The target is a GIY-YIG catalytic domain protein from Lactobacillales.

Target sequence: MATKQYFFYVLYCADHTLYTGYTVDLEARTASHNAGKGAKYTQQAKRRPVRLLYAEERPSRSLAMRAEARFKRLTRAQKEDYLFRHGLTSLSASQPLIIPLEVQDGTTEL

Starting binder sequence: NKKKERLFGQLEGEIEIFLIAIGEENEKLFNKQQKKIEKYFKKLGSKELANDFKLVVKAVREEDEEAFQNALKDFLDAVKEEEKEAAAQ

Predicted complex (target, then binder):
């Protein structure tokens, strides 16, 4: 049986805000947000289109959801600091940064 | 409002335990944390948090992953917004 993937992720919204979530399928979830079928936040037209900026594969559903909850509480400056310290090079990068499970270690802050 | 800020800090801790219960499919801990969290909405006087949380619980019990992802995000967003409002008072 294939191991299920769990992701904590961050979107860059059209209004220049950062939005976080948990999902088992990054591509499907990003498409759902852009279709206006996501959470209330991204149902507002000013926030679409969104693009995937960053994601971390997490070892369990619990840890992916915990990461979402903890990241959501950070200030914008703290969110950017986290992303850049974990390898993001620019908020306007053309490709999302996706951190696979095997790269992560026990120093994960979320 | 420092009382509300303290309540939000405590609520955030209870939410983390609740998420663990969901991910580990621990029904006893889920039910325990549901009751604990609901008490905070009464203390905070928030019908919005109570209503948003009901949708989270419903989605978990129905095993509806898409509804759960949306309900969880809406609930966590509402908690953050109300905490921000409490800090500004």
């Amino acid at each position: 049986m294939a191991t299920k993937q769990y992701f904590f992720y961050v979107l860059y919204c059209a209004d220049h805000t950062l939005y976080t979530g948990y999902t088992v399928d990054l591509e499907a979830r990003t498409a759902s947000h852009n279709a206006g079928k996501g959470a209330k936040y991204t149902q507002q037209a000013k926030r679409r289109p969104v693009r995937l900026l960053y994601a971390e594969e997490r070892p369990s559903r619990s840890l992916a959801m915990r990461a979402e909850a903890r990241f959501k509480r950070l200030t914008r400056a703290q969110k950017e600091d986290y992303l850049f310290r974990h390898g993001l090079t620019s908020l306007s990068a053309s490709q999302p940064l996706i951190i696979p499970l095997e790269v992560q270690d026990g120093t994960t802050e979320l | 409002n420092k009382k509300k800020e303290r309540l939000f800090g405590q609520l955030e801790g209870e939410i983390e335990i609740f998420l663990i219960a969901i991910g580990e499919e621990n029904e006893k801990l889920f039910n325990k944390q549901q009751k604990k969290i609901e008490k905070y909405f009464k203390k905070l006087g928030s019908k919005e948090l109570a209503n948003d949380f009901k949708l989270v619980v419903k989605a978990v019990r129905e095993e509806d992953e898409e509804a759960f992802q949306n309900a969880l995000k809406d609930f966590l967003d509402a908690v953050k917004e109300e905490e921000k409002e409490a800090a500004a008072q």

All complexes here are computer models, and every binding outcome is a prediction rather than a measurement.

What happens when the starting binder is mutated from N to F at position 70, in helix 4?

Result: Predicted affinity decreases sharply, and the start remains the running best. Binder N70 hydrogen-bonds to target R29 and the backbone of target K37 and A39. A phenyl ring cannot make these bonds, and the model cannot place it reliably.

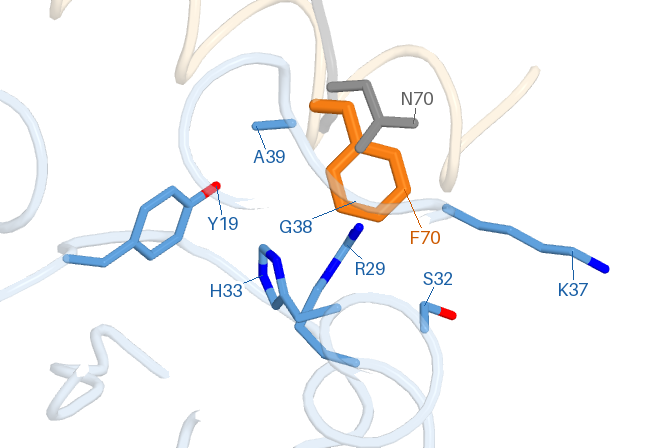
N to F at position 70 near target R29, K37 and A39, with the old side chain gray, the new one orange and target residues blue. In every panel, a dashed line is a polar contact in that particular model; only those that persist from model to model count as bonds in the text.

How does D to L at position 74, one turn along helix 4, fare?

Result: Computed binding goes far down, so the mutation is dropped. Binder D74 rests against target A39 and K40 and hydrogen-bonds to the latter's backbone. Leucine's placement is uncertain, but losing that polar bond is a plausible cost.

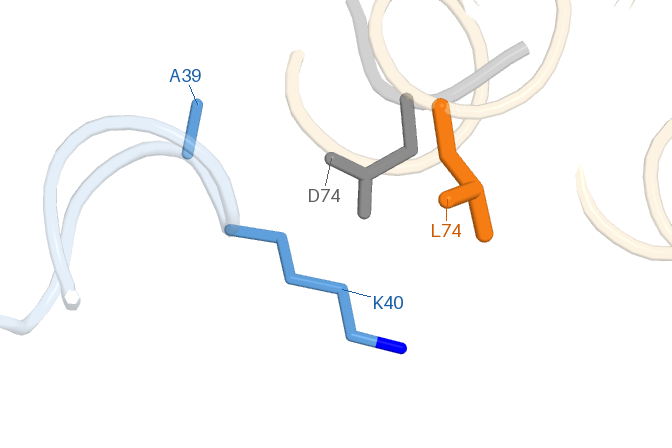
D to L at position 74, beside target A39 and K40.

What is the effect of D to I at position 77, also in helix 4?

Result: The predicted effect is negative, and the running best stands. Binder D77 forms a hydrogen bond with target Y19 and a salt bridge with target K72. Isoleucine can supply neither, and where it would sit is unclear.

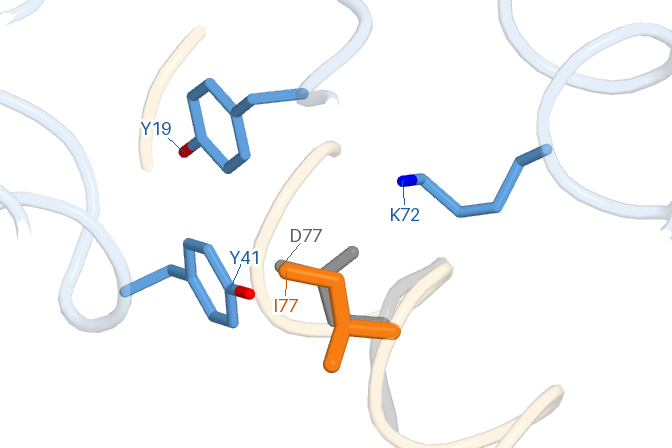
D to I at position 77, with target Y19, Y41 and K72.

What does L to V at position 72, in helix 4, do?

Result: The modelled interface deteriorates, so leucine stays. Binder L72 packs against target M65, whereas valine only grazes target E68. The shorter side chain probably cannot reach the methionine.

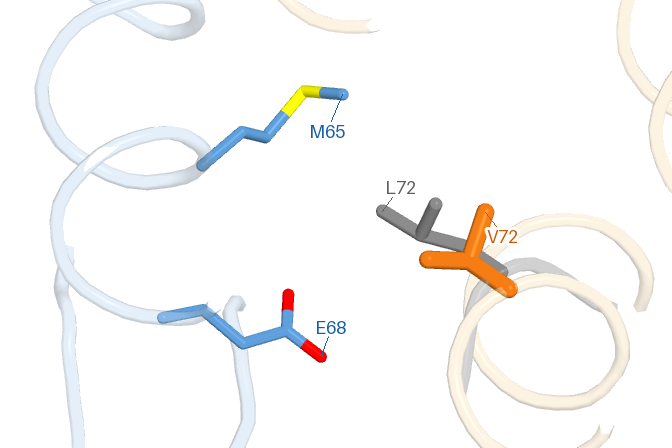
L to V at position 72, near target M65 and E68.

And L to V at position 19, in helix 1?

Result: Predicted affinity decreases, and the mutant is set aside. Both side chains touch target M65, but elsewhere binder L72 loses target M65, binder L76 loses target A69, and binder E12 loses its salt bridge to target R73. The smaller residue may alter how the helices sit.

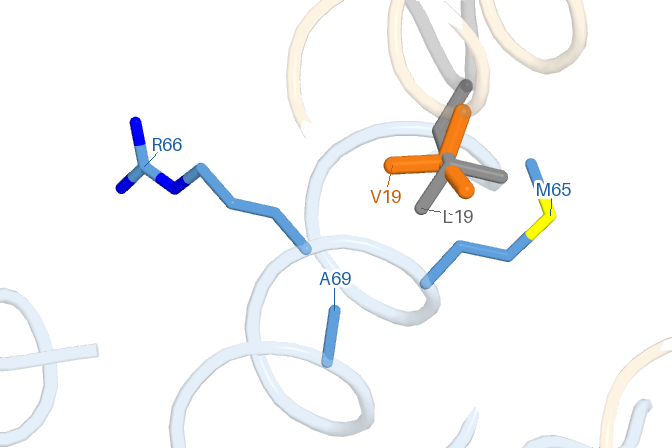
L to V at position 19, with target M65, R66 and A69.

How does the binder respond to N to V at position 70?

Result: Computed binding goes down, leaving the start as the running best. Valine has no dependable placement in the model. It is close to asparagine in size, which suggests that hydrogen bonding to the target loop matters here as well as fit.

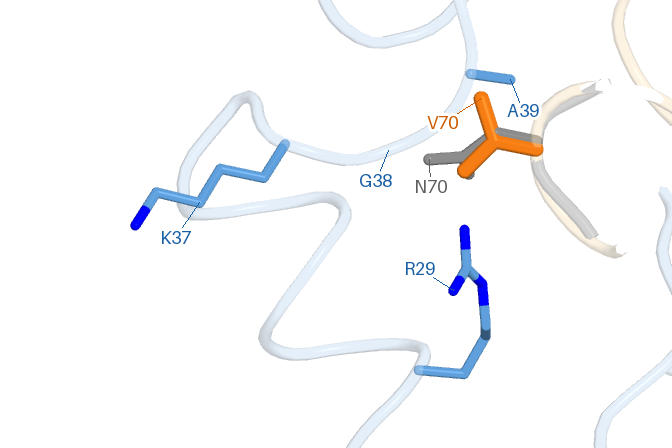
N to V at position 70, beside target R29, K37, G38 and A39.

What follows from E to Q at position 12, in helix 1?

Result: The modelled interface improves, and this mutant becomes the running best. Glutamine still lies against target R73 but gives up the salt bridge. Binder E16 gains contact with target R66 and binder Q69 a hydrogen bond to target R29, while packing on target Y22 and A39 thins. These mixed changes do not clearly explain the gain.

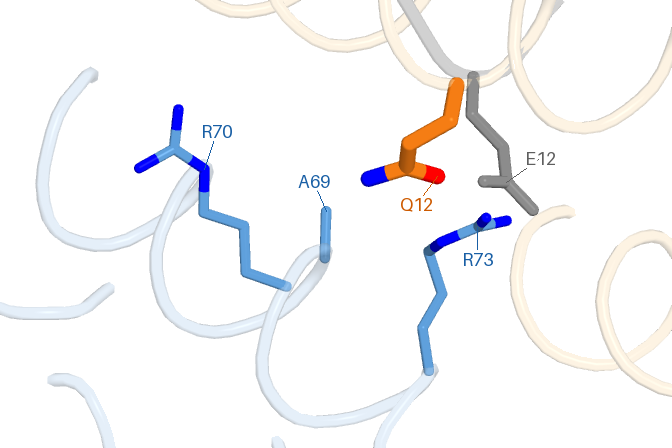
E to Q at position 12, near target A69, R70 and R73.

What about K to V at position 80, in helix 4?

Result: Predicted affinity increases greatly, and the mutation joins Q12 in the running best. Binder K80 touches target K72 and brings a positive charge near target K79. Valine packs against target K72 and R73, probably relieving repulsion while adding nonpolar contact.

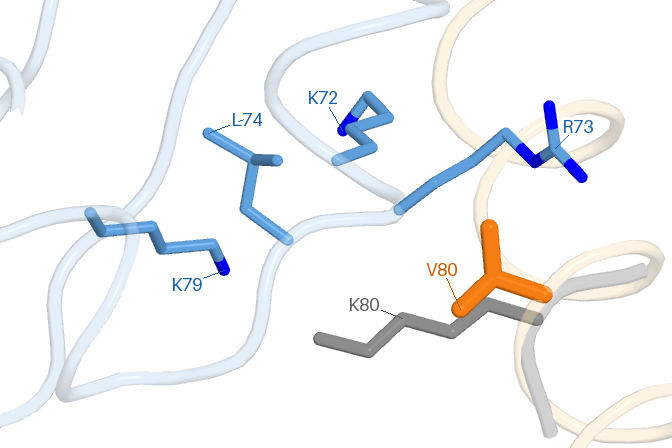
K to V at position 80, with target K72, R73 and K79.

With binder V80 in place, what does Q to E at position 12 do?

Result: Computed binding is essentially unchanged, so glutamine stays. Glutamate regains its salt bridge to target R73, but binder E83 loses its own to the same arginine. The two effects may cancel.

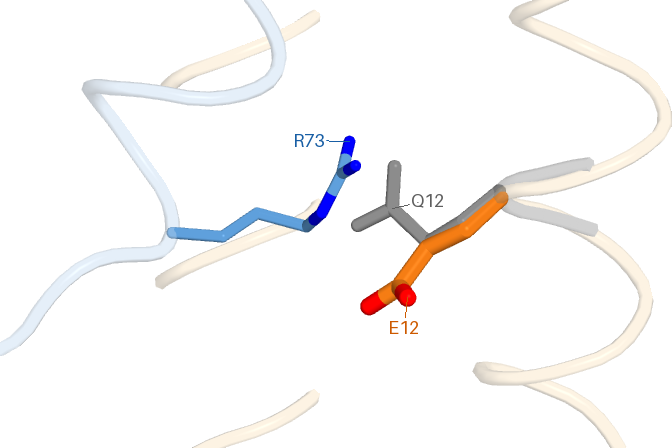
Q to E at position 12, beside target R73.

How does G to S at position 23, in helix 1, turn out?

Result: The predicted effect is negative, and glycine is retained. Binder G23 just brushes target R61, S62 and M65. Serine adds packing and a hydrogen bond to the backbone of target S62, but binder I22 loses target M65 and binder Q69 its bond to target T23. Even a small side chain may crowd this spot.

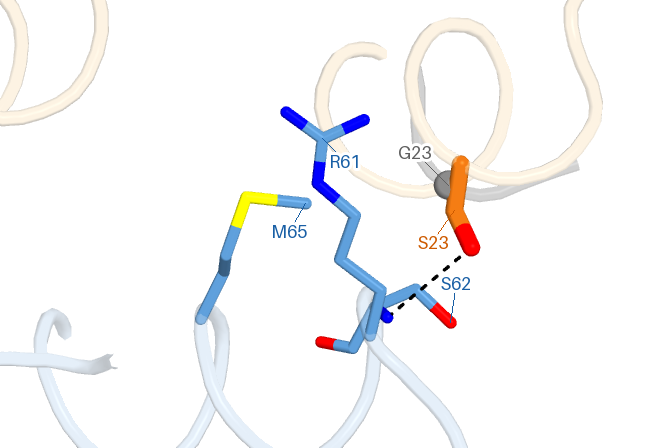
G to S at position 23, near target R61, S62 and M65.

What comes of E to R at position 16, in helix 1?

Result: Predicted affinity decreases, so the running best holds. Binder E16 lies against target R66 and R70, forming a salt bridge with the latter. Arginine loses these contacts and puts a positive charge near target R66, which likely repels it.

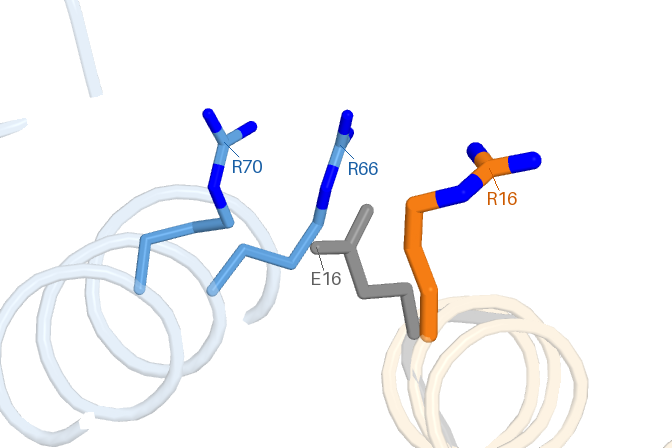
E to R at position 16, with target R66 and R70.

What happens with D to E at position 74?

Result: The modelled interface deteriorates markedly, and aspartate stays. Glutamate keeps the bond to the backbone of target K40, yet binder D52 loses its salt bridge to that lysine, and binder N70 loses target K37 and G38. The extra length seems to disturb the fit along this loop.

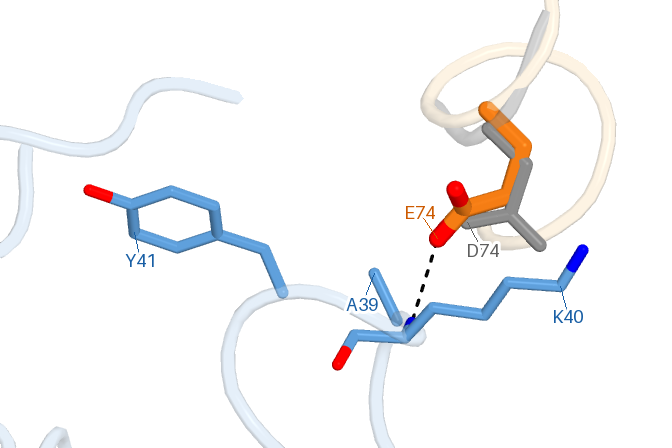
D to E at position 74, beside target A39, K40 and Y41.

How does N to D at position 70 compare with the running best?

Result: Computed binding goes down steeply, and the mutation is discarded. Aspartate forms a salt bridge with target R29 but loses the bonds to the backbone of target K37 and A39. Asparagine's amide can both donate and accept hydrogen bonds, which may be why it outperforms aspartate, valine and phenylalanine.

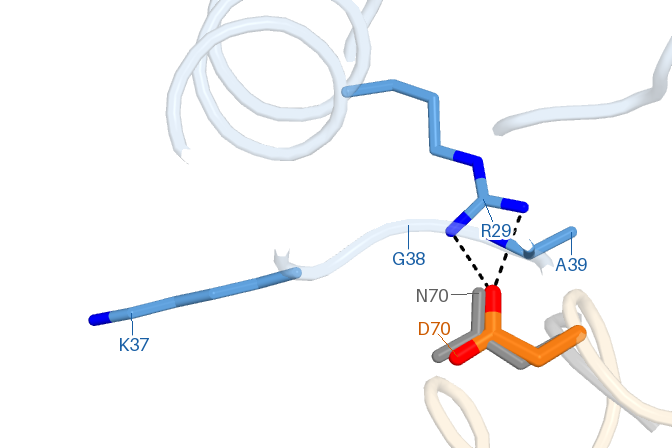
N to D at position 70, near target R29, K37, G38 and A39.

What is the outcome of L to W at position 72?

Result: The predicted effect is strongly negative, so leucine remains. Tryptophan still touches target M65, reaches target Y22 and hydrogen-bonds to target E68. However, binder I22 loses target M65, and bonds to target A39 and K40 disappear. The bulky ring may gain its contacts by displacing others.

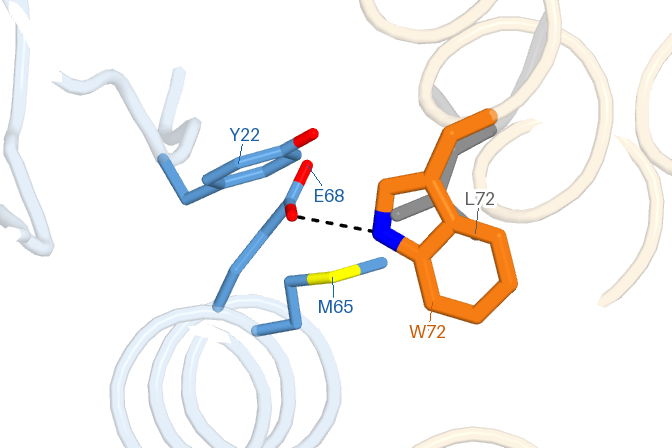
L to W at position 72, with target Y22, M65 and E68.

What does Q to Y at position 69, in helix 4, bring?

Result: Predicted affinity stays about level, and the running best keeps glutamine. Tyrosine preserves the packing against target Y22, T23 and R29 without glutamine's hydrogen bonds. Covering this patch may matter more than bonding to it.

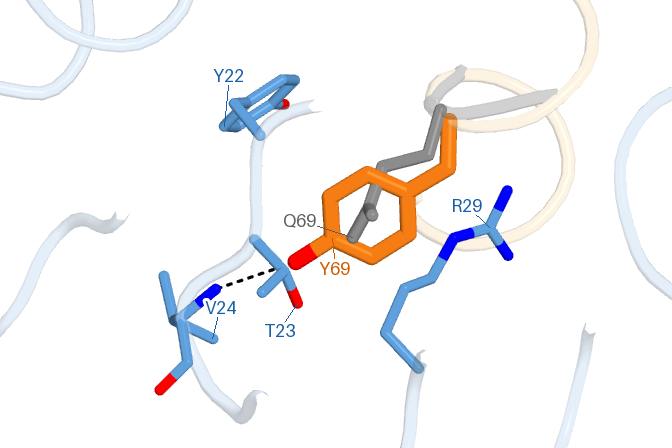
Q to Y at position 69, beside target Y22, T23 and R29.

How does K to S at position 73, in helix 4, fare?

Result: Computed binding goes up, making this mutant the running best. Binder K73 touches target Y19, G21 and A39, bonds to the backbone of target Y22 and pairs with target E68, but sits near positive target R29. Serine simply hydrogen-bonds to target E68. Relief from repulsion or crowding may outweigh the lost contacts.

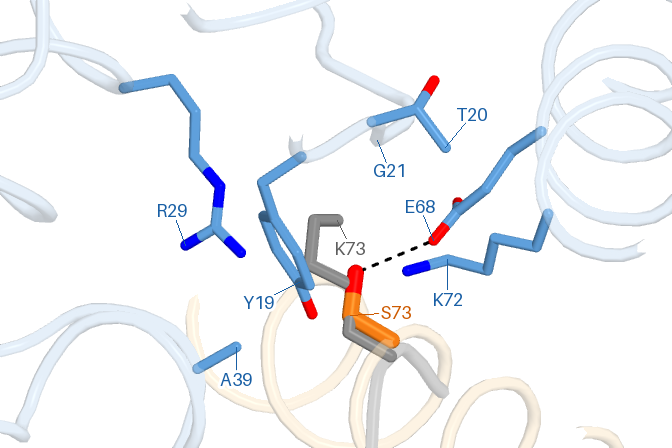
K to S at position 73, with target Y19, G21, R29, A39 and E68.

The best design overall carries E to Q at position 12, K to S at position 73 and K to V at position 80. Its interface is modelled with confidence, and its predicted binding is far better than the start's.

Final binder sequence: NKKKERLFGQLQGEIEIFLIAIGEENEKLFNKQQKKIEKYFKKLGSKELANDFKLVVKAVREEDEEAFQNALSDFLDAVVEEEKEAAAQ

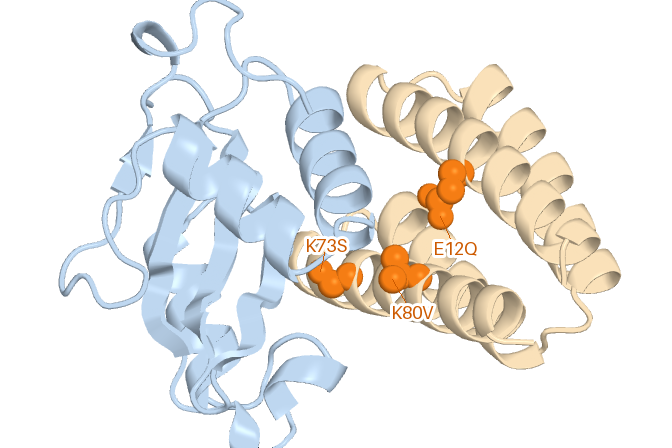
The whole final complex, with the target pale blue, the binder pale orange and side chains that differ from the start as orange spheres.

Against this target, the predictions favor short, precisely fitted polar side chains on binder helix 4. Binder N70 and D74 bond to the backbone of the target's K37 to K40 stretch, and binder D77 engages target Y19 and K72. Nonpolar replacements fare poorly at all three, as do close chemical relatives at 70 and 74.

Around target M65, the models prefer leucine at binder positions 19 and 72 and glycine at 23. Shrinking either leucine, or adding bulk at 23 or 72, lowers predicted affinity. Binder position 69 is more tolerant, accepting glutamine or tyrosine, and position 12 takes glutamine or glutamate once V80 is present.

The target's site is rich in arginine and lysine, and the predictions disfavor positive binder side chains close to them. They favor glutamate over arginine at binder position 16, a small polar serine at 73 and a compact nonpolar valine at 80.